# Fitting a minibinder to an actinomycete secreted protein

The binder covers a largely hydrophobic surface of its target, a secreted protein from Actinomycetes, where a group of strands meets neighbouring helices and loops. It is 65 residues long, and its second helix supplies most of the starting interface. All structures and binding outcomes here are computed predictions, not laboratory measurements.

Target sequence: MPGVTPVALGSPERTAADLLAVLRRIKGTRDPGLEVSATQAAELAHRPGCGLLAVVEHPGADPALLMAGVVPVDRPVDPDLGVRLDGPAIRDVTRGVTATGCPVVIVERIPVTGTGAQLQVVVTDPAHPRVAVFTLHSPTGRGWLDVAGLAGRFVSGIEFDDPGLTGRGTRSASGRPPGGTSGRSARR

Starting binder: MNKELKKLYKEFIKVEEDYEKKLKKKGSLSVQEKIDYRLSLQNIFLRYVIAALESDEDEEKKKKK

In silico complex, binder last:
């Protein structure tokens, strides 16, 4: 999708390299601290739950970052089951249905003091017991409506079986749930 | 290496540790608890990345006084 550029999550080393390139592009410097920060960020991105990390860019807007992951659940999800709404700076809560037929809840947060804006989105798969959870963060809020619009269009078109979204390409090749013990009694 | 980055890294780990304690104690977690966990980790991670963009240059300037 134009304006949404994925960060590779195939290995911590590739993630660190991609994050470093993004940080240098945005900051415009070769600060050695960025390399350490990119390595630590890649370590965090490879902990359980991240299926997608991307940069969202629009002319006239400051760049924003988008992170997404699929949360498997053990029972069908009530579409009205809320995103936690008691956090600071909630500007708006919107409920709807994506273009692919998935119920969605969107929470927009704009800090009362300081700068920045955040969008938190929960998309429910009507066919399987899972949700997709998205966070978009703009550190400055400059051009927020544009980057939020791009993120909303991206979310509206998601498909749950997309490898980048389901976590199949990022964390584990075993096919086991992330929290499951590997009680591996017989393998190699 | 600055204070804000260390604070955010520690917050990320604390959220994970609190979730794992809750899971061990209860055996399973509600759908809402799982969603809240993921949203919290995403929020902290993204703020970590942004803090990395903003803080290194300013910290060096202050040290060179």
């Amino acid at each position: 999708m134009p304006g949404v550029t994925p960060v590779a999550l195939g290995s911590p080393e590739r993630t660190a390299a991609d994050l470093l390139a993004v940080l240098r592009r945005i900051k415009g410097t070769r600060d050695p601290g960025l390399e350490v920060s990119a390595t630590q960020a890649a370590e965090l991105a490879h902990r359980p739950g991240c299926g997608l990390l991307a940069v969202v860019e629009h002319p006239g807007a400051d760049p924003a970052l988008l992170m997404a992951g699929v949360v498997p659940v053990d029972r069908p999800v009530d579409p009205d089951l809320g995103v936690r709404l008691d956090g600071p700076a909630i500007r708006d809560v919107t409920r709807g249905v994506t273009a692919t037929g998935c119920p969605v809840v969107i929470v927009e947060r704009i800090p009362v003091t300081g700068t920045g804006a955040q969008l938190q989105v929960v998309v429910t798969d009507p066919a399987h017991p899972r949700v997709a959870v998205f966070t978009l963060h703009s550190p400055t809020g400059r051009g927020w409506l544009d980057v939020a619009g791009l993120a909303g269009r991206f979310v509206s078109g998601i498909e749950f079986d997309d490898p980048g979204l389901t976590g199949r390409g990022t964390r584990s090749a075993s096919g086991r749930p992330p929290g499951g013990t590997s009680g591996r009694s017989a393998r190699r | 290496m600055n204070k804000e980055l260390k604070k955010l890294y520690k917050e990320f780990i604390k959220v994970e540790e609190d979730y794992e304690k809750k899971l061990k104690k209860k055996g399973s977690l509600s759908v809402q608890e799982k969603i809240d966990y993921r949203l919290s980790l995403q929020n902290i991670f993204l703020r970590y990345v942004i803090a990395a963009l903003e803080s290194d240059e300013d910290e060096e300037k202050k040290k060179k006084k």

Each candidate makes two changes to the binder and is compared with the working design, the best so far.

## 1. Positions 38 and 49

Q: How is the predicted favourability of binding affected by arginine 38 to methionine with valine 49 to threonine?

A: It goes down. Met38 still lies against target Val71 and Val133 but cannot make arginine's hydrogen bond to the backbone of target Pro48. Thr49 brings a hydroxyl beside the target's hydrophobic Leu65. Either could be costly.

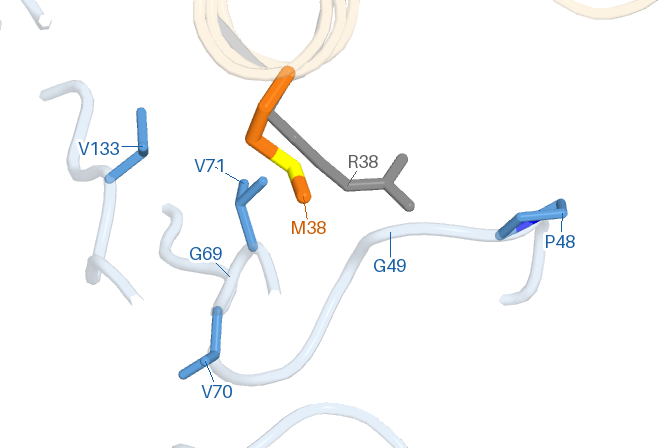
Arginine 38 to methionine, old side chain gray and new orange, with target residues including Pro48, Val71 and Val133 in blue. Throughout, dashed lines are the polar contacts of just the one model drawn; the text follows the consensus of the predictions, so the two can differ.

## 2. Positions 12 and 31

Q: Is phenylalanine 12 to alanine with valine 31 to methionine predicted to be deleterious?

A: Yes, severely; the model finds no reliable placement for the binder. Phe12, on the first helix, covers target Leu44 and Arg47, which alanine is probably too short to do. Val31, against target Val73, Val77 and Leu81, changes too, so the cause is uncertain.

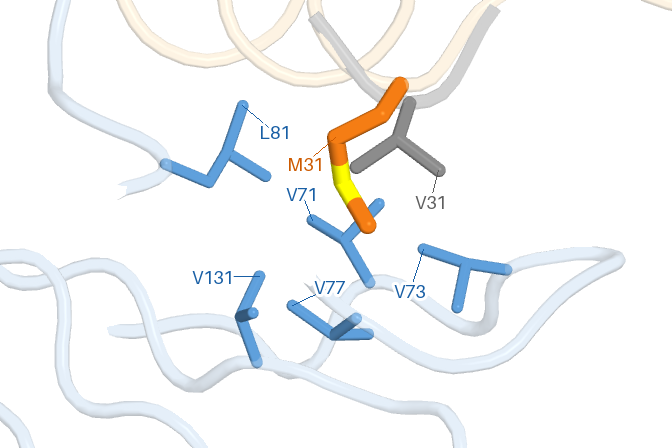
Valine 31 to methionine near target Val73, Val77 and Leu81.

## 3. Positions 39 and 47

Q: Would leucine 39 to valine with arginine 47 to proline disrupt modelled binding?

A: Yes, drastically, leaving no trustworthy complex. In the working design, Leu39 meets target Gln120 and Val133, and the binder's Arg47 meets target His137. Proline lacks a backbone NH and may break the second helix, though valine's shorter reach could contribute.

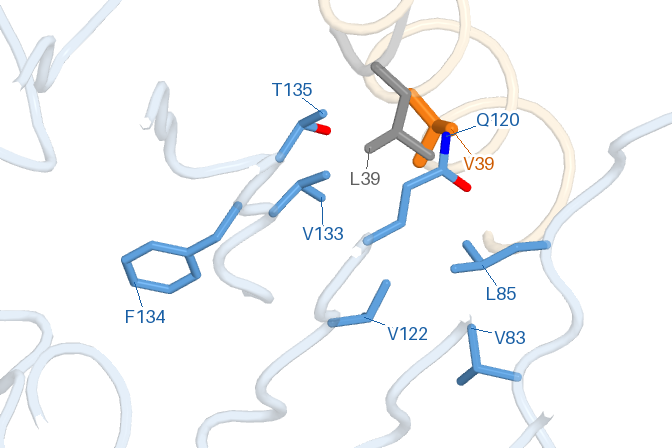
Leucine 39 to valine near target Gln120 and Val133.

## 4. Positions 45 and 56

Q: Classify predicted binding after phenylalanine 45 to leucine with aspartate 56 to glutamine as increased, decreased or unchanged.

A: Decreased. Leu45 keeps most of the ring's hydrophobic partners but loses the target's Leu53. Gln56 sheds a charge and adds contact with target Leu34. These modest shifts do not clearly explain the decline.

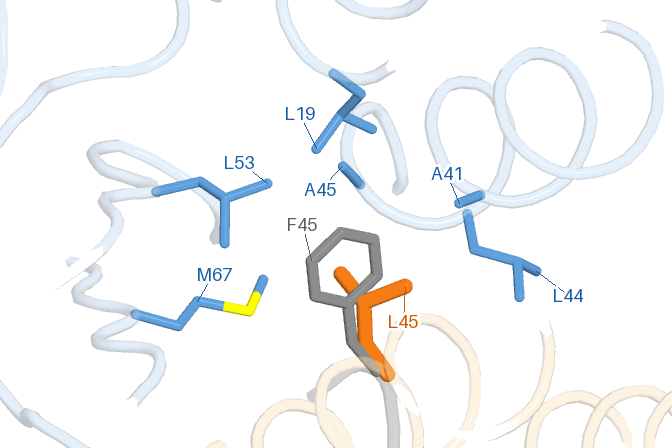
Phenylalanine 45 to leucine among target Ala41, Leu44, Ala45, Leu53 and Met67.

## 5. Positions 12 and 32

Q: If you tried phenylalanine 12 to tryptophan with glutamine 32 to tryptophan, what binding prediction would you anticipate?

A: A decline. Trp12 keeps target Arg47 but loses Leu44, suggesting that the larger ring fits less well. Trp32 spreads from target Leu81 across to Arg84, yet this broader contact does not rescue the pair.

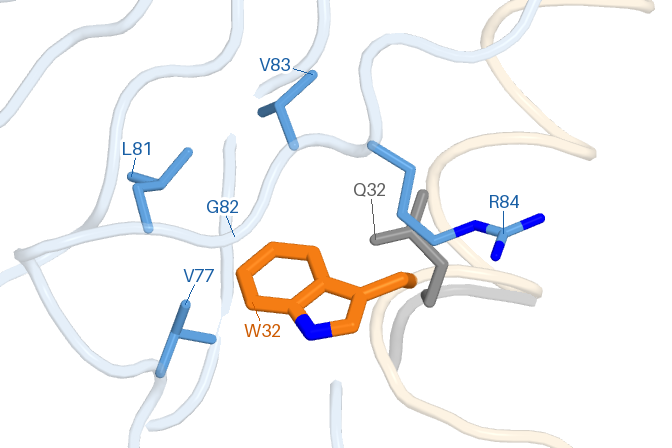
Glutamine 32 to tryptophan beside target Leu81 through Arg84.

## 6. Positions 32 and 52

Q: How does computed binding respond to glutamine 32 to glutamate with alanine 52 to isoleucine?

A: It becomes more favourable. Where alanine only grazes the target, Ile52 rests on target Leu23 and Ser37 and makes a backbone hydrogen bond to Lys27, plausibly filling spare room. Glu32 loosens contact with target Leu81 but brings negative charge near Arg84. Both changes enter the working design.

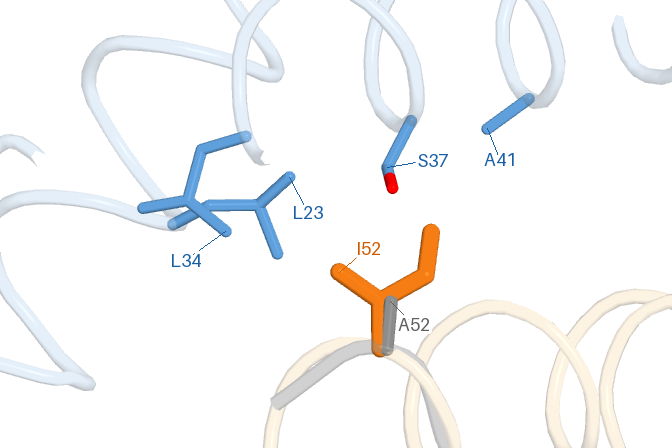
Alanine 52 to isoleucine near target Leu23, Leu34 and Ser37.

## 7. Positions 48 and 53

Q: Is tyrosine 48 to tryptophan with leucine 53 to tyrosine deleterious to predicted binding?

A: Yes, strongly. Trp48 retains target Ala41 and Leu44 and adds Gln40, while Tyr53 trades target Leu23 for Lys27. Binder residues 12, 13 and 38 also lose contacts, so the bulkier rings may shift the whole binder.

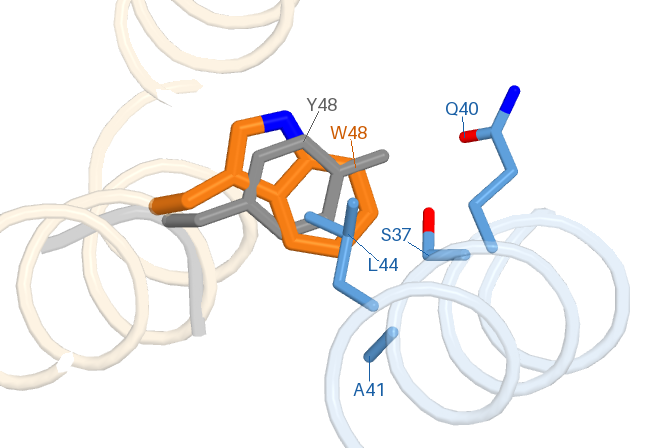
Tyrosine 48 to tryptophan beside target Gln40, Ala41 and Leu44.

## 8. Positions 52 and 54

Q: Would isoleucine 52 to leucine with glutamate 54 to phenylalanine disrupt binding in the model?

A: Yes, binding is disrupted. Leu52 keeps target Ser37 but loses Leu23 and the hydrogen bond to Lys27, hinting that branching matters here. Glu54 only brushes target Pro139, and Phe54 finds no lasting partner.

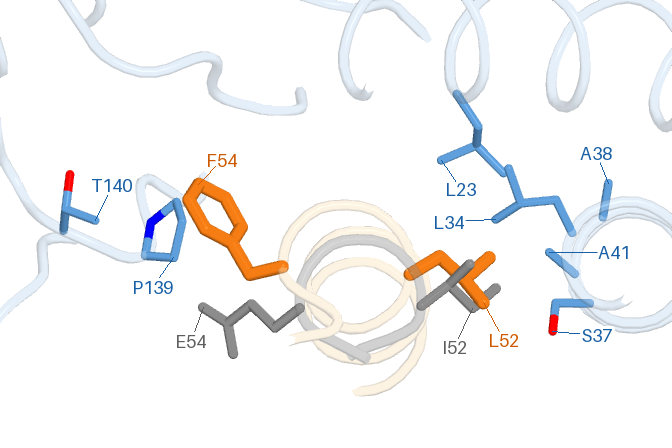
Isoleucine 52 to leucine and glutamate 54 to phenylalanine, with target Leu23, Ser37 and Pro139.

## 9. Positions 38 and 52

Q: Is predicted binding increased, decreased or unchanged by arginine 38 to phenylalanine with isoleucine 52 to alanine?

A: Decreased. The ring cannot replace arginine's hydrogen bonds, now to the backbone of target Gly49 and Val70. Ala52 gives up target Leu23 and Lys27. Both losses plausibly count.

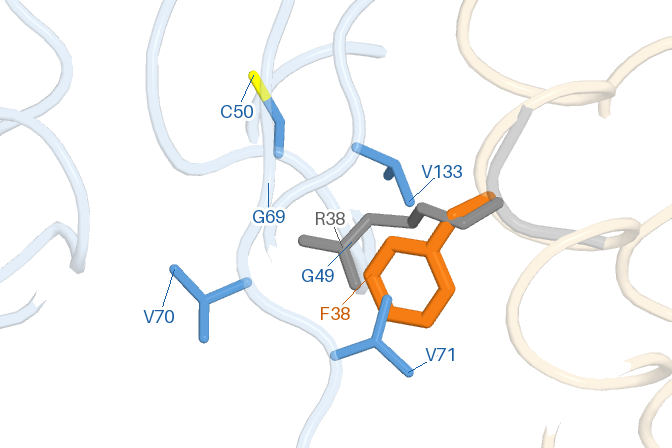
Arginine 38 to phenylalanine near target Gly49, Val70, Val71 and Val133.

## 10. Positions 12 and 35

Q: What modelled outcome would you anticipate from phenylalanine 12 to alanine with isoleucine 35 to glutamine?

A: A steep decline, with no dependable binding arrangement. This second collapse with Ala12 casts suspicion on losing the ring. However, Gln35 also puts a polar amide where isoleucine meets target Val122 and Val131.

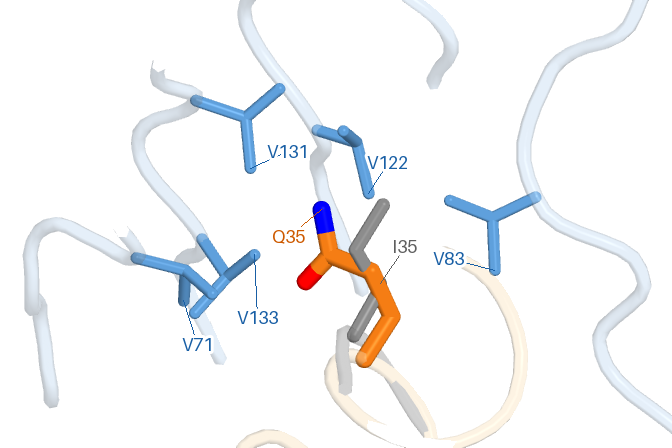
Isoleucine 35 to glutamine, overlaid on the earlier design's pose, near target Val122 and Val131.

## 11. Positions 16 and 46

Q: How is predicted binding affected by glutamate 16 to glutamine with leucine 46 to methionine?

A: It is essentially unaffected. Gln16 replaces a salt bridge to target Arg47 with hydrogen bonds to that residue and the Pro48 backbone. Flexible Met46 preserves leucine's contacts with target Leu65, Met67 and Thr135. Both seem adequate substitutes, but neither is kept.

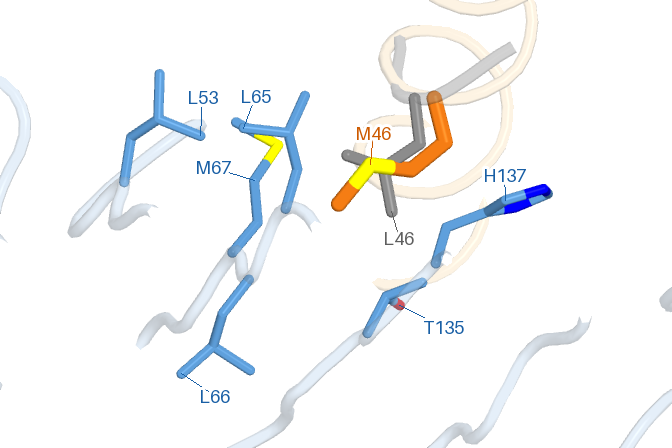
Leucine 46 to methionine among target Leu65, Met67, Thr135 and His137.

## 12. Positions 38 and 45

Q: Is arginine 38 to glutamine with phenylalanine 45 to valine expected to be deleterious?

A: No; it is predicted to be advantageous. Gln38 maintains hydrogen bonding to the target backbone, at Pro48. Val45 holds target Leu44, Ala45 and Met67 while releasing Ala41 and Leu53. Binder Phe12 and Leu41 gain target Pro48, so the smaller pair may let the helices settle differently. Both changes join the working design.

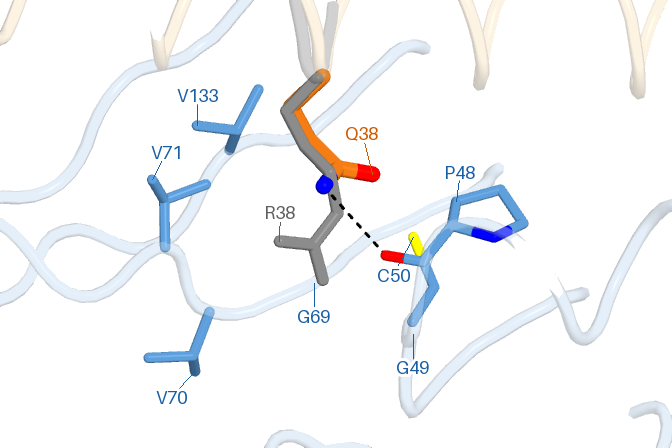
Arginine 38 to glutamine near target Pro48, Val71 and Val133.

## 13. Positions 53 and 60

Q: Would leucine 53 to isoleucine with glutamate 60 to leucine disrupt predicted binding?

A: No, binding looks undisturbed. Ile53, similarly sized and hydrophobic, still meets target Leu23 and Ile26. Position 60 makes no sustained contact with either side chain. The working design stays.

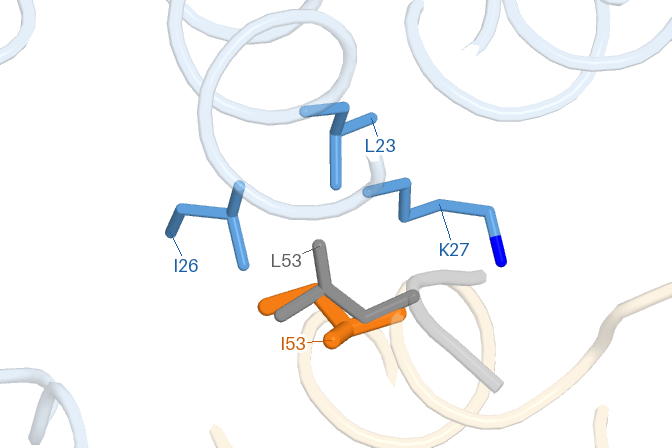
Leucine 53 to isoleucine beside target Leu23, Ile26 and Lys27.

## 14. Positions 5 and 45

Q: Classify the computed effect on binding of leucine 5 to lysine with valine 45 to alanine.

A: Decreased. Position 5 only skims target Ser37, before and after. Ala45 keeps target Met67 but loses Leu44 and Ala45, so it is probably too small for this hydrophobic patch.

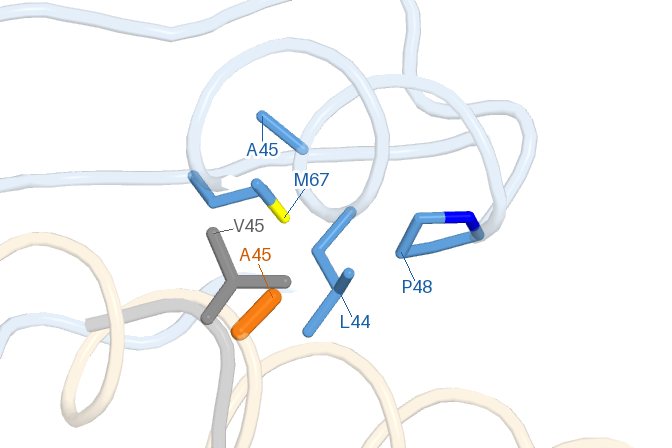
Valine 45 to alanine near target Leu44, Ala45 and Met67.

## 15. Positions 28 and 31

Q: If you tried serine 28 to lysine with valine 31 to proline, what binding prediction would you expect?

A: Essentially no change. Lys28, in the binder's loop, gains a salt bridge to target Asp74, perhaps too exposed to matter. Pro31 keeps target Val73 and exchanges Leu81 for Arg75 and Val77; proline is often tolerated near a helix's start. Neither is carried forward.

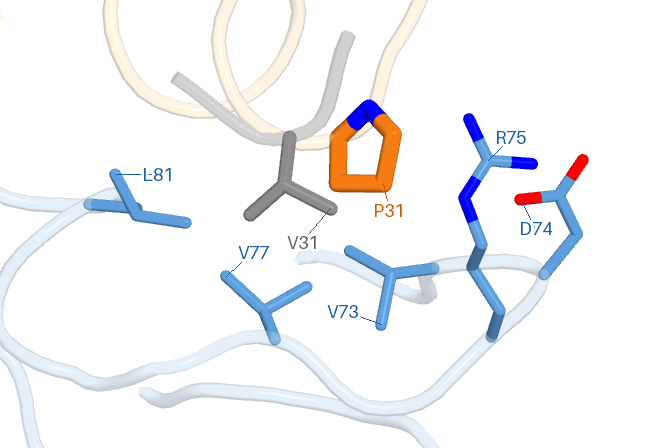
Valine 31 to proline near target Val73, Arg75, Val77 and Leu81.

## 16. Positions 32 and 39

Q: How is modelled binding affected by glutamate 32 to tyrosine with leucine 39 to arginine?

A: It stays about level. Tyr32 lies against target Arg84, replacing glutamate's salt bridge. Arg39 preserves contact with target Gln120 and Val133, presumably through its long hydrocarbon stem, although its charge approaches target Arg109. The working design stands.

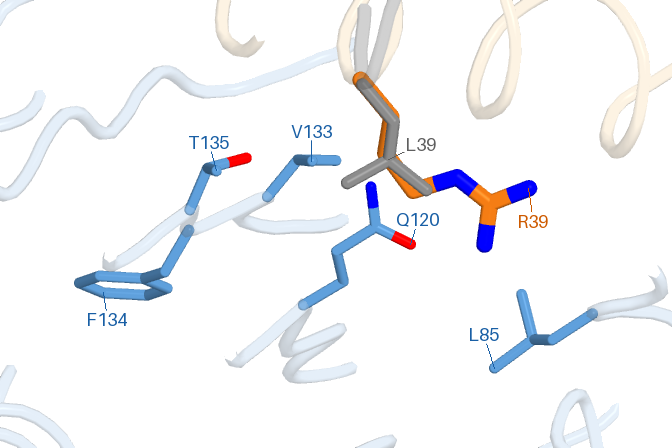
Leucine 39 to arginine near target Gln120 and Val133.

## 17. Positions 52 and 55

Q: Is isoleucine 52 to leucine with serine 55 to lysine deleterious in the predictions?

A: Yes. Leu52 again loses target Leu23 and the Lys27 hydrogen bond, while position 55 hardly reaches the target either way. The repeated loss suggests that isoleucine's shape suits this site.

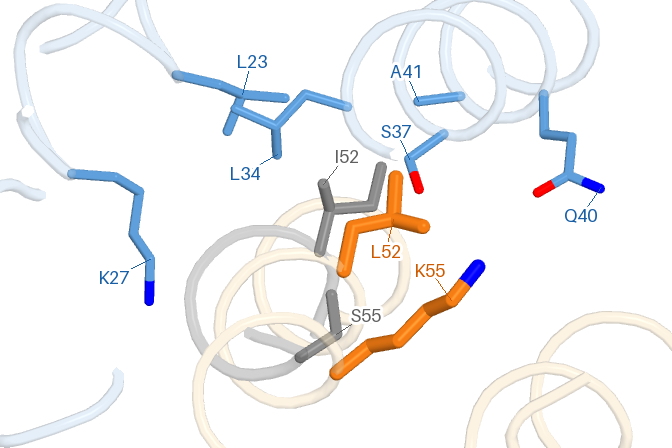
Isoleucine 52 to leucine and serine 55 to lysine, with target Leu23, Lys27 and Ser37.

## What this target wants

The best design is candidate 12, carrying Glu32, Gln38, Val45 and Ile52. Its interface is confidently modelled, and its predicted binding is far better than the starting binder's.

Final binder: MNKELKKLYKEFIKVEEDYEKKLKKKGSLSVEEKIDYQLSLQNIVLRYVIAILESDEDEEKKKKK

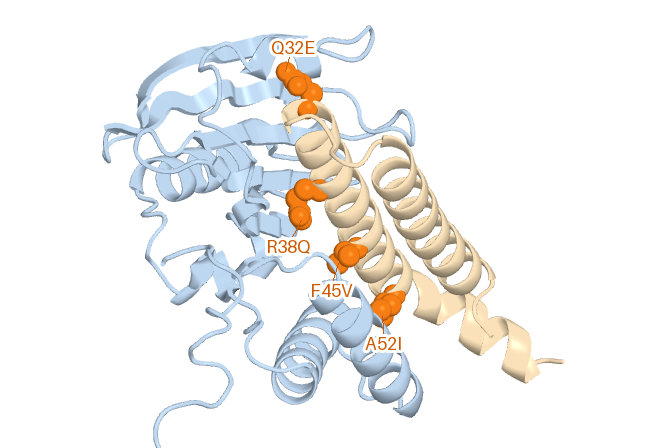
The final complex, target pale blue and binder pale orange, with side chains that differ from the start as orange spheres.

Because the changes come in pairs, individual preferences are inferences. The predictions favor a hydrophobic face on the second helix: Ile35 against target Val122 and Val131, valine at 45 and leucine or methionine at 46 against target Met67, and isoleucine at 52 with leucine or isoleucine at 53 against target Leu23. On the first helix, they favor Phe12 over target Leu44 and Arg47.

Polar groups appear useful where they meet the target's backbone: Gln38 at Pro48, and the never-varied Gln42 at Val133 and Thr135. Salt bridges from binder positions 16, 28 and 32 seem optional.

The predictions argue against alanine or tryptophan at 12, purely hydrophobic residues at 38, alanine or leucine at 45 or 52, larger rings at 48 and 53 together, and proline in the middle of the second helix.